Reading the interface between an antibody Fv and a SAM domain

The target is a SAM domain-containing protein from Boreoeutheria, and the sequence used here may be just one domain of it. Its binding site is mostly helical, with a few loop residues, and mixes hydrophobic and charged side chains.

Target sequence: RRGAREVEKSESLPGADGTPFGCPPGSKEKPADPVEWTVMDVVKYFTEAGFTEQATAFQEQEIDGKSLLLMQRTDVLTGLSIRLGPALKIYEHHIKVLQQGHFEDDDPDGFLG

Starting Fv, with heavy and light variable domains: VH: QVQLKQSDAELVKPGASVKISCKASGYTFTPLLMHWVKQKPEQGLDWIGYIDLLTGTPKYNEKFKDKVTLTADKSSSTASMHLNSLTSEDSAVYFCKRDYVDGHYWGQGTTLTVSS VL: DILMTQSHKFMSTSVGDRVSITCKASQDVDGFLAWYQQKPGRSPKVLIYSATKRYTGVPDRFTGSGSGTDFTLTISNVQSEDLTDYFCQQDLDTPLTFGVGTKLELK

Modelled complex:
Amino acid sequence: RRGAREVEKSESLPGADGTPFGCPPGSKEKPADPVEWTVMDVVKYFTEAGFTEQATAFQEQEIDGKSLLLMQRTDVLTGLSIRLGPALKIYEHHIKVLQQGHFEDDDPDGFLG
Amino acid sequence: QVQLKQSDAELVKPGASVKISCKASGYTFTPLLMHWVKQKPEQGLDWIGYIDLLTGTPKYNEKFKDKVTLTADKSSSTASMHLNSLTSEDSAVYFCKRDYVDGHYWGQGTTLTVSS
Amino acid sequence: DILMTQSHKFMSTSVGDRVSITCKASQDVDGFLAWYQQKPGRSPKVLIYSATKRYTGVPDRFTGSGSGTDFTLTISNVQSEDLTDYFCQQDLDTPLTFGVGTKLELK
Repeated sequence: RRGAREVEKSESLPGADGTPFGCPPGSKEKPADPVEWTVMDVVKYFTEAGFTEQATAFQEQEIDGKSLLLMQRTDVLTGLSIRLGPALKIYEHHIKVLQQGHFEDDDPDGFLG
Repeated sequence: QVQLKQSDAELVKPGASVKISCKASGYTFTPLLMHWVKQKPEQGLDWIGYIDLLTGTPKYNEKFKDKVTLTADKSSSTASMHLNSLTSEDSAVYFCKRDYVDGHYWGQGTTLTVSS
Repeated sequence: DILMTQSHKFMSTSVGDRVSITCKASQDVDGFLAWYQQKPGRSPKVLIYSATKRYTGVPDRFTGSGSGTDFTLTISNVQSEDLTDYFCQQDLDTPLTFGVGTKLELK
């Protein structure tokens, strides 16, 4: 039945009557766990977070979700050839938070210990 | 809590070399860049460079790259700055500073006096 | 390199007054600007980061404003302990650069 079956790609053939419910941009079109994100999912995430220029660096370095979850702080700060200021915000506000959610690790910022 | 403890003040002769250290202490789980900053009396601050505490890889301000060598010991959370061929122009207070988004973490400073 | 200019090396004020210290960057720093207070013999203490955000525990009388290349630190109701040095820093890109500072003195 059309109407309520949005998961069927209602728009593939018969189409659903309108947009899937609860689809804010950027968060509903990709897997919930970043480990499943493609490079373009990563680029879209950072573009929507307001880092359009820096998102290009993720694309150029082919950083997918698996890579994102394995990056250390210094990989972000020095390894992407982006300015240090934005790199700090990207790591501290986004990559660290995503890693915390995936690994269920309250303190992913550990170093030297 | 994280603290940055720098080595004691130094009084050295021209032509000598000196090593200033900065030890991070407390629980931290993220490898940091450690910045170094020079402050002469009555002048502003000059950024010397940083060292990556995890990899040991430095980045230098061009102004200082022939004067300074930055090193790091990952196992002890200690960054060190080696200054060579000292002159009176090197007399200053030197700070280490943790690379953090709010700019909060500075060492207490190490005074270097180069005098004959 | 991004040059940070504080046009006044000294400013005179009185306790209870309102004073504004200015900082100009040679290019747009996209809000990556910090203000520090430094007392003699001490390390710098951050007051404001990201141009306008007050660091935890900094009194409300300290306010950062501005954008692009022009930034202001305003101290309302100046206290005697505020009569010291203030400098800006851009933290957008390396080499990180600092203003030469403004010393706030008793009139």

Antibody residues carry the prefix H: or L: and are numbered sequentially along each chain, not by an antibody scheme. Residues without a prefix belong to the target. All structures are predictions, and each edit's effect is inferred from a computed interface score, not measured. Every mutant is made from, and compared with, the best design so far, called the baseline.

1. What happens with H:L33I, in CDR-H1, where the leucine rests against L77 and T78? The mutant is far inferior by the score, and the model cannot place it reliably on the target. Isoleucine is just as hydrophobic but branches nearer the backbone, so the shape of the side chain probably matters. The starting design remains the baseline.

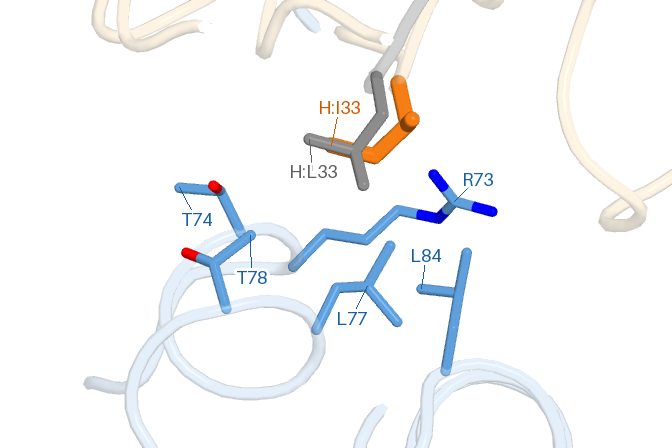
H:L33I overlaid on the earlier pose near R73, T74, L77, T78 and L84, with the old side chain gray, the new one orange and the target's residues blue. Throughout, dashed lines are the polar contacts of just the one model drawn; some don't hold up in repeat predictions, and the text doesn't count them.

2. How does H:D99G fare, given that this CDR-H3 aspartate touches L88 and has a backbone hydrogen bond to R73? It underperforms badly in silico and is dropped. No dependable pose emerges. Glycine removes a negative charge near the arginine and loosens the loop, and either could be responsible.

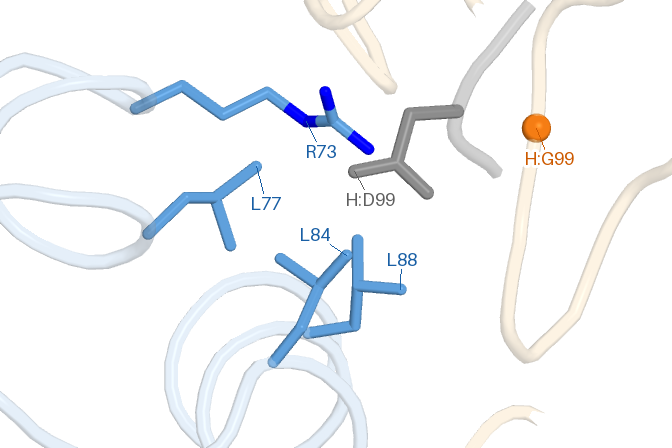
H:D99G overlaid on the earlier pose, with R73, L77, L84 and L88.

3. What about L:D91G, at a CDR-L3 aspartate that only grazes G85? The edit is predicted to be deleterious, so the baseline stands. The glycine makes a backbone-to-backbone hydrogen bond with G85, but H:L33 loses T78 and H:D99 loses its bond to R73. A local gain seems to be paid for by a shift on the heavy-chain side.

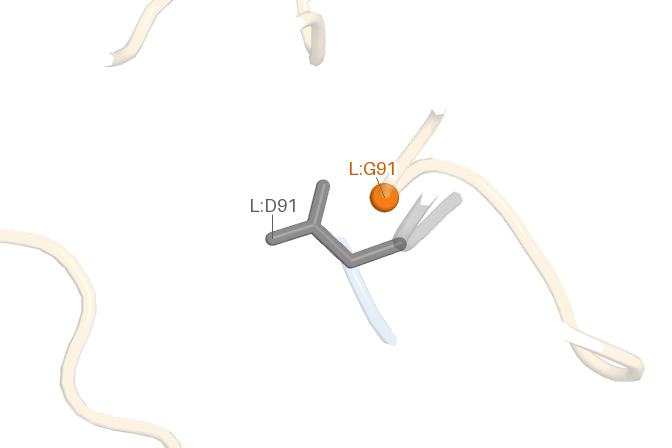
L:D91G, with no target residue close enough to be drawn.

4. What does L:L92P do to CDR-L3, where the leucine contacts R83 and P86 while its backbone hydrogen-bonds to those of L84 and G85? It is predicted to destabilize the complex severely and is discarded. The binding mode becomes uncertain. Proline restricts the backbone and lacks leucine's reach, so both kinds of contact may suffer.

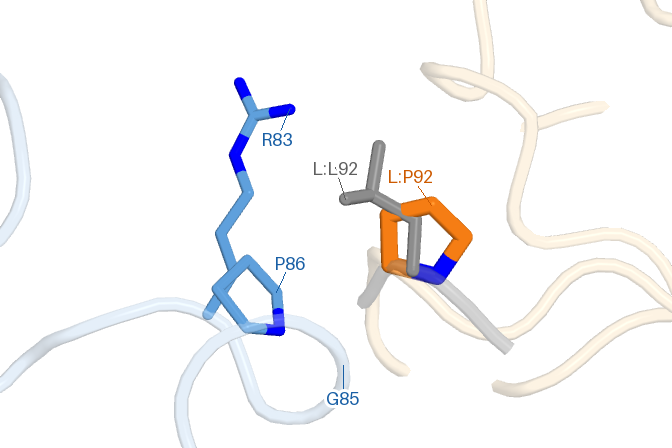
L:L92P overlaid on the earlier pose, with R83, G85 and P86.

5. How does H:L33G compare, removing the side chain that meets L77 and T78? By the score it is much inferior, and the leucine stays. Again there is no trustworthy pose. Taken with the isoleucine result, this suggests that the patch needs filling, and by a side chain of the right shape.

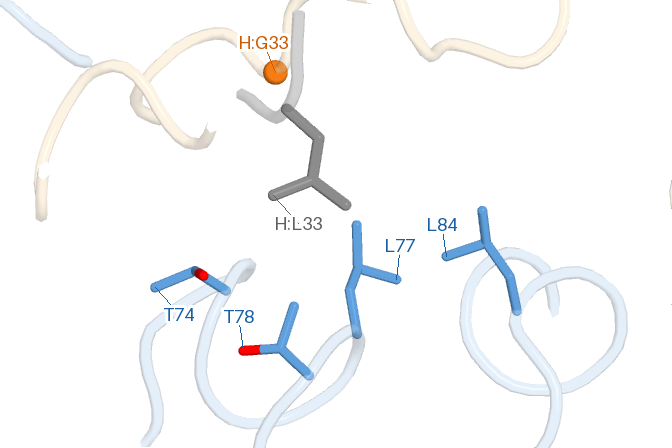
H:L33G overlaid on the earlier pose, with T74, L77, T78 and L84.

6. What follows from L:L92D, which puts an acid in place of the leucine beside R83 and P86? The prediction is strongly deleterious, leaving the baseline unchanged. The model finds no convincing arrangement for the complex. Aspartate could in principle pair with R83, but that apparently cannot replace a nonpolar surface against P86.

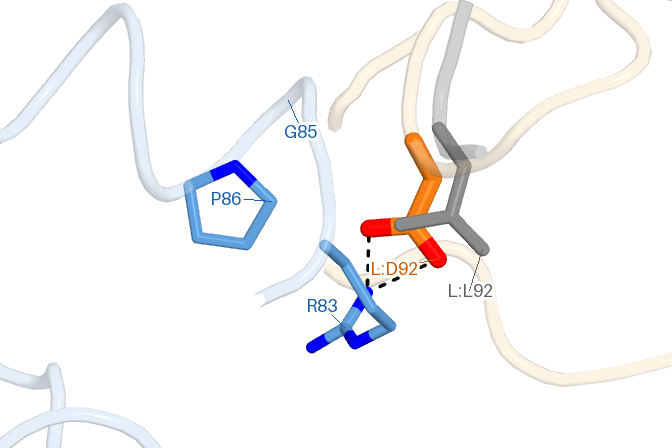
L:L92D, with R83, G85 and P86.

7. And L:L92H, which offers R83 and P86 a polar ring instead of leucine? This mutant underperforms by a wide margin in silico and is set aside. Its pose is also unresolved. Proline, aspartate and histidine differ greatly, so the likeliest common cause is the loss of leucine's hydrophobic fit, which may also hold the backbone in place for hydrogen bonding.

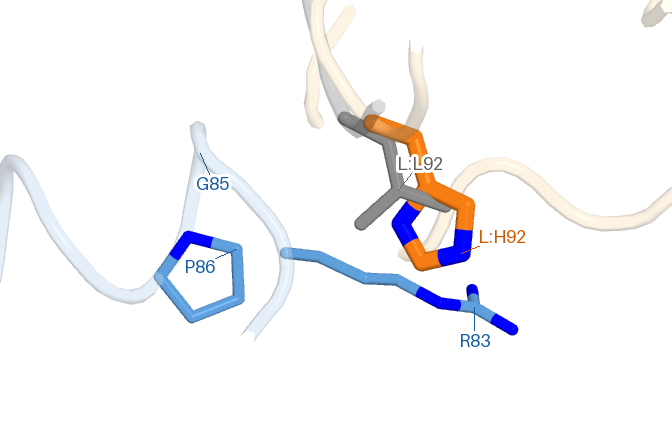
L:L92H overlaid on the earlier pose, with R83, G85 and P86.

8. What is the effect of H:L32Y, at a CDR-H1 leucine lying against R73? The mutant is superior by the score and becomes the baseline. Tyrosine keeps the R73 contact, and H:D52 gains a hydrogen bond to T78, although H:D99 loses its backbone bond to R73. An aromatic ring can interact favorably with arginine's flat, charged end, which may explain the gain.

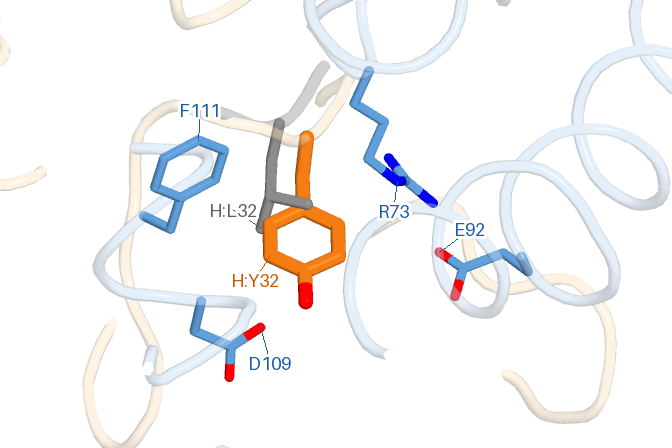
H:L32Y, with R73, E92, D109 and F111.

9. How does H:Y100S perform, at a CDR-H3 tyrosine that touched E92 at the start but has no consistent target contact in the current baseline? It outperforms in silico and is carried forward alongside H:L32Y. The serine only brushes R73 and L88, too little to explain the result. Shedding an idle, bulky ring may let the loop settle closer.

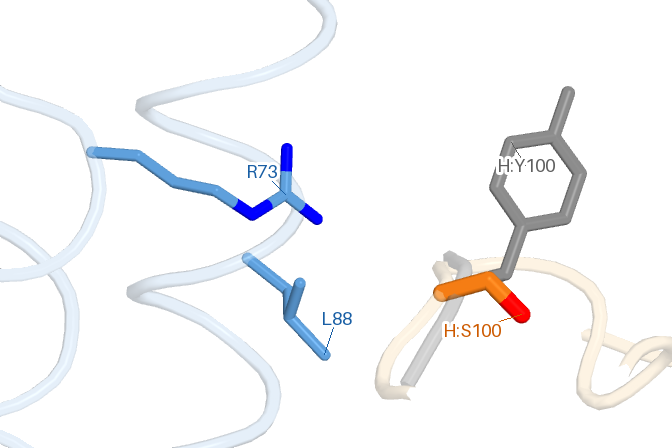
H:Y100S, with R73 and L88.

10. What does H:D99T do, now that the aspartate forms a salt bridge with R73? It is predicted to destabilize the complex and is not kept. Threonine makes only glancing contact with R73 and L88. H:V101 gains a backbone hydrogen bond to E92, while L:S50 loses its hydrogen bond to K89. Both glycine and threonine remove the charge, which points to the value of an acid here.

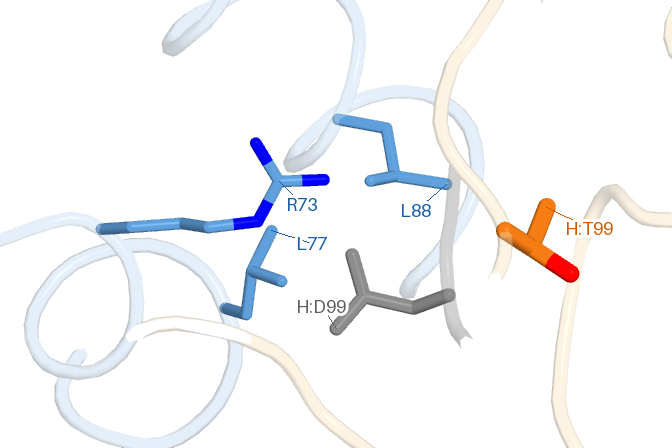
H:D99T, with R73, L77 and L88.

11. What comes of L:D93E, lengthening a CDR-L3 acid that lies against R83? The edit is predicted to be neutral, and the baseline keeps aspartate. Glutamate retains the contact and adds a salt bridge with R83. Competition from water and the cost of ordering a longer side chain may cancel the benefit.

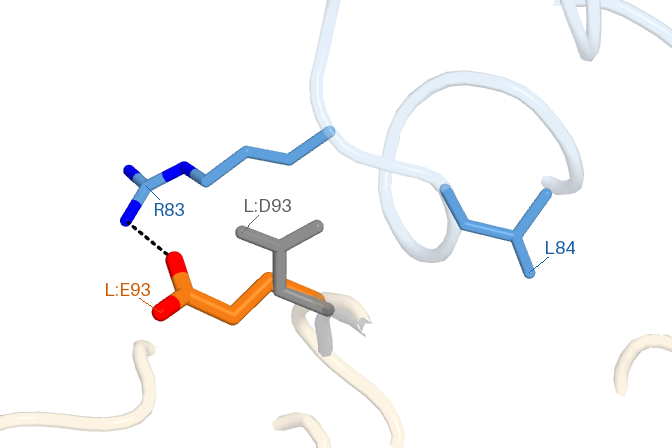
L:D93E, with R83 and L84.

12. How about L:F32Y, in CDR-L1, where phenylalanine covers G85, P86 and K89? The two are about level by the score, so phenylalanine stays. Tyrosine covers the same residues, suggesting that the ring does the work and the hydroxyl is merely tolerated.

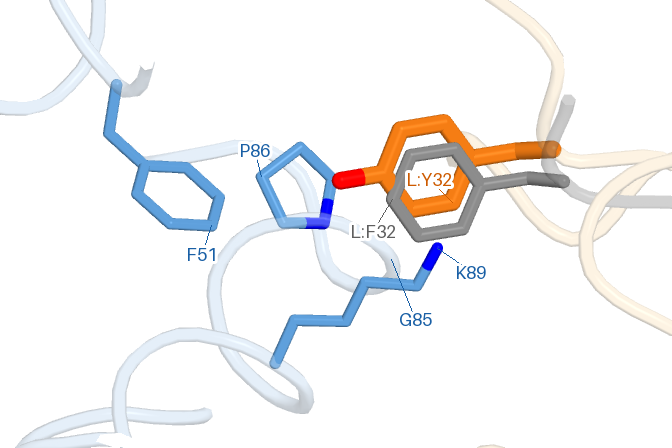
L:F32Y, with F51, G85, P86 and K89.

13. What if the edit is L:F32R, exchanging that ring over G85, P86 and K89 for a positive side chain? It is predicted to be highly deleterious and is rejected. The model no longer settles on a pose. Arginine probably fits the glycine-proline surface less well than either aromatic residue, and K89 may repel it.

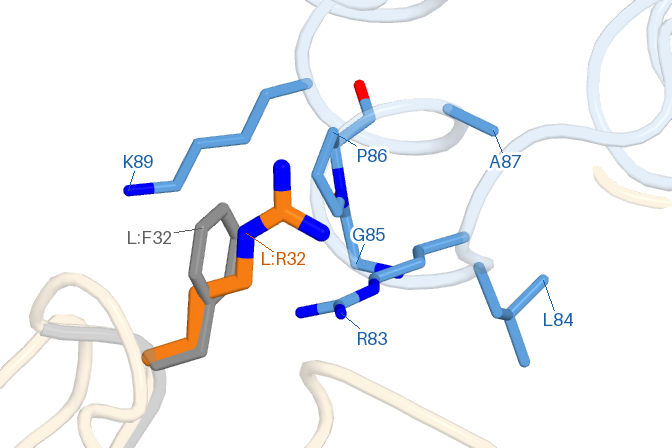
L:F32R overlaid on the earlier pose, with R83, L84, G85, P86, A87 and K89.

14. What happens when H:Y32L returns the tyrosine against R73 to leucine, with H:S100 now in place? The mutant is far inferior by the score, so tyrosine is retained. Leucine still touches R73, and H:P31 gains a backbone hydrogen bond to it, but H:L33 slips off T78 and H:D52 no longer nestles against T74. Tyrosine is favored in both backgrounds, perhaps because it helps seat the neighboring heavy-chain residues.

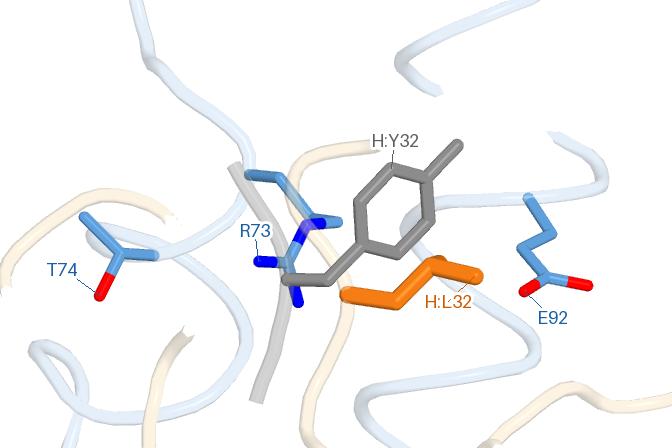
H:Y32L, with R73, T74 and E92.

15. How does H:P31E fare, replacing a CDR-H1 proline that leans on R73? It underperforms in silico and is not adopted. Glutamate barely reaches R73 and T74 and forms no salt bridge. H:V101 gains a backbone hydrogen bond to E92, but H:D102 comes close to that same acid. This repulsion, or the loss of proline's rigidity and contact, could account for the decline.

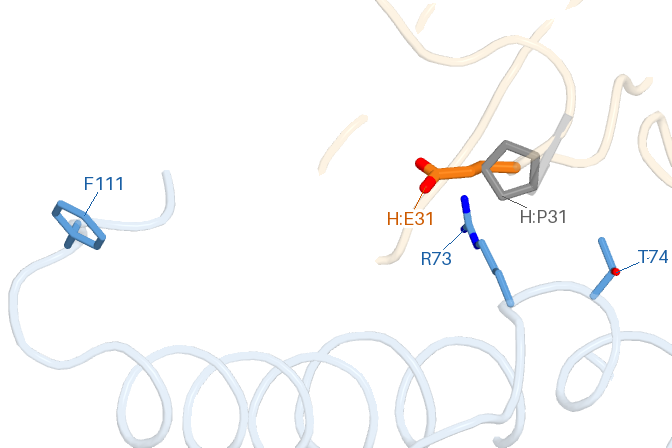
H:P31E, with R73, T74 and F111.

The best design overall carries H:L32Y/H:Y100S. It is far superior to the start by the score, and its interface is predicted with confidence.

Final Fv: VH: QVQLKQSDAELVKPGASVKISCKASGYTFTPYLMHWVKQKPEQGLDWIGYIDLLTGTPKYNEKFKDKVTLTADKSSSTASMHLNSLTSEDSAVYFCKRDSVDGHYWGQGTTLTVSS VL: DILMTQSHKFMSTSVGDRVSITCKASQDVDGFLAWYQQKPGRSPKVLIYSATKRYTGVPDRFTGSGSGTDFTLTISNVQSEDLTDYFCQQDLDTPLTFGVGTKLELK

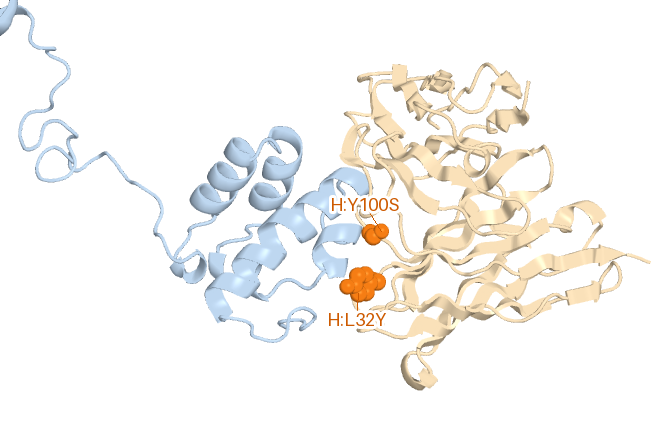
The whole final complex, with the target pale blue, the binder pale orange and the side chains that differ from the start as orange spheres.

So what does this target want from a binder? Around R73, the predictions favor an aromatic ring at H:32, an acid at H:99 and proline at H:31, with a small serine preferred to tyrosine at H:100. They favor leucine at H:33, against L77, T78 and L84, and at L:92, beside R83 and P86, where the backbone also bonds to L84 and G85. Either phenylalanine or tyrosine at L:32 suits G85, P86 and K89, and either acid at L:93 suits R83. The modelled interface also includes H:D52 bonding to T74 and T78, L:S50 bonding to K89, and H:V101 against L88, K89 and E92, though none of these positions is tested by an edit.

The predictions argue against replacing the leucines at H:33 and L:92, neutralizing H:D99, placing glycine at L:91 or putting a positive charge at L:32. They also caution against adding an acid simply because an arginine is nearby: on this surface, a good fit appears to count for more than an extra charge pair.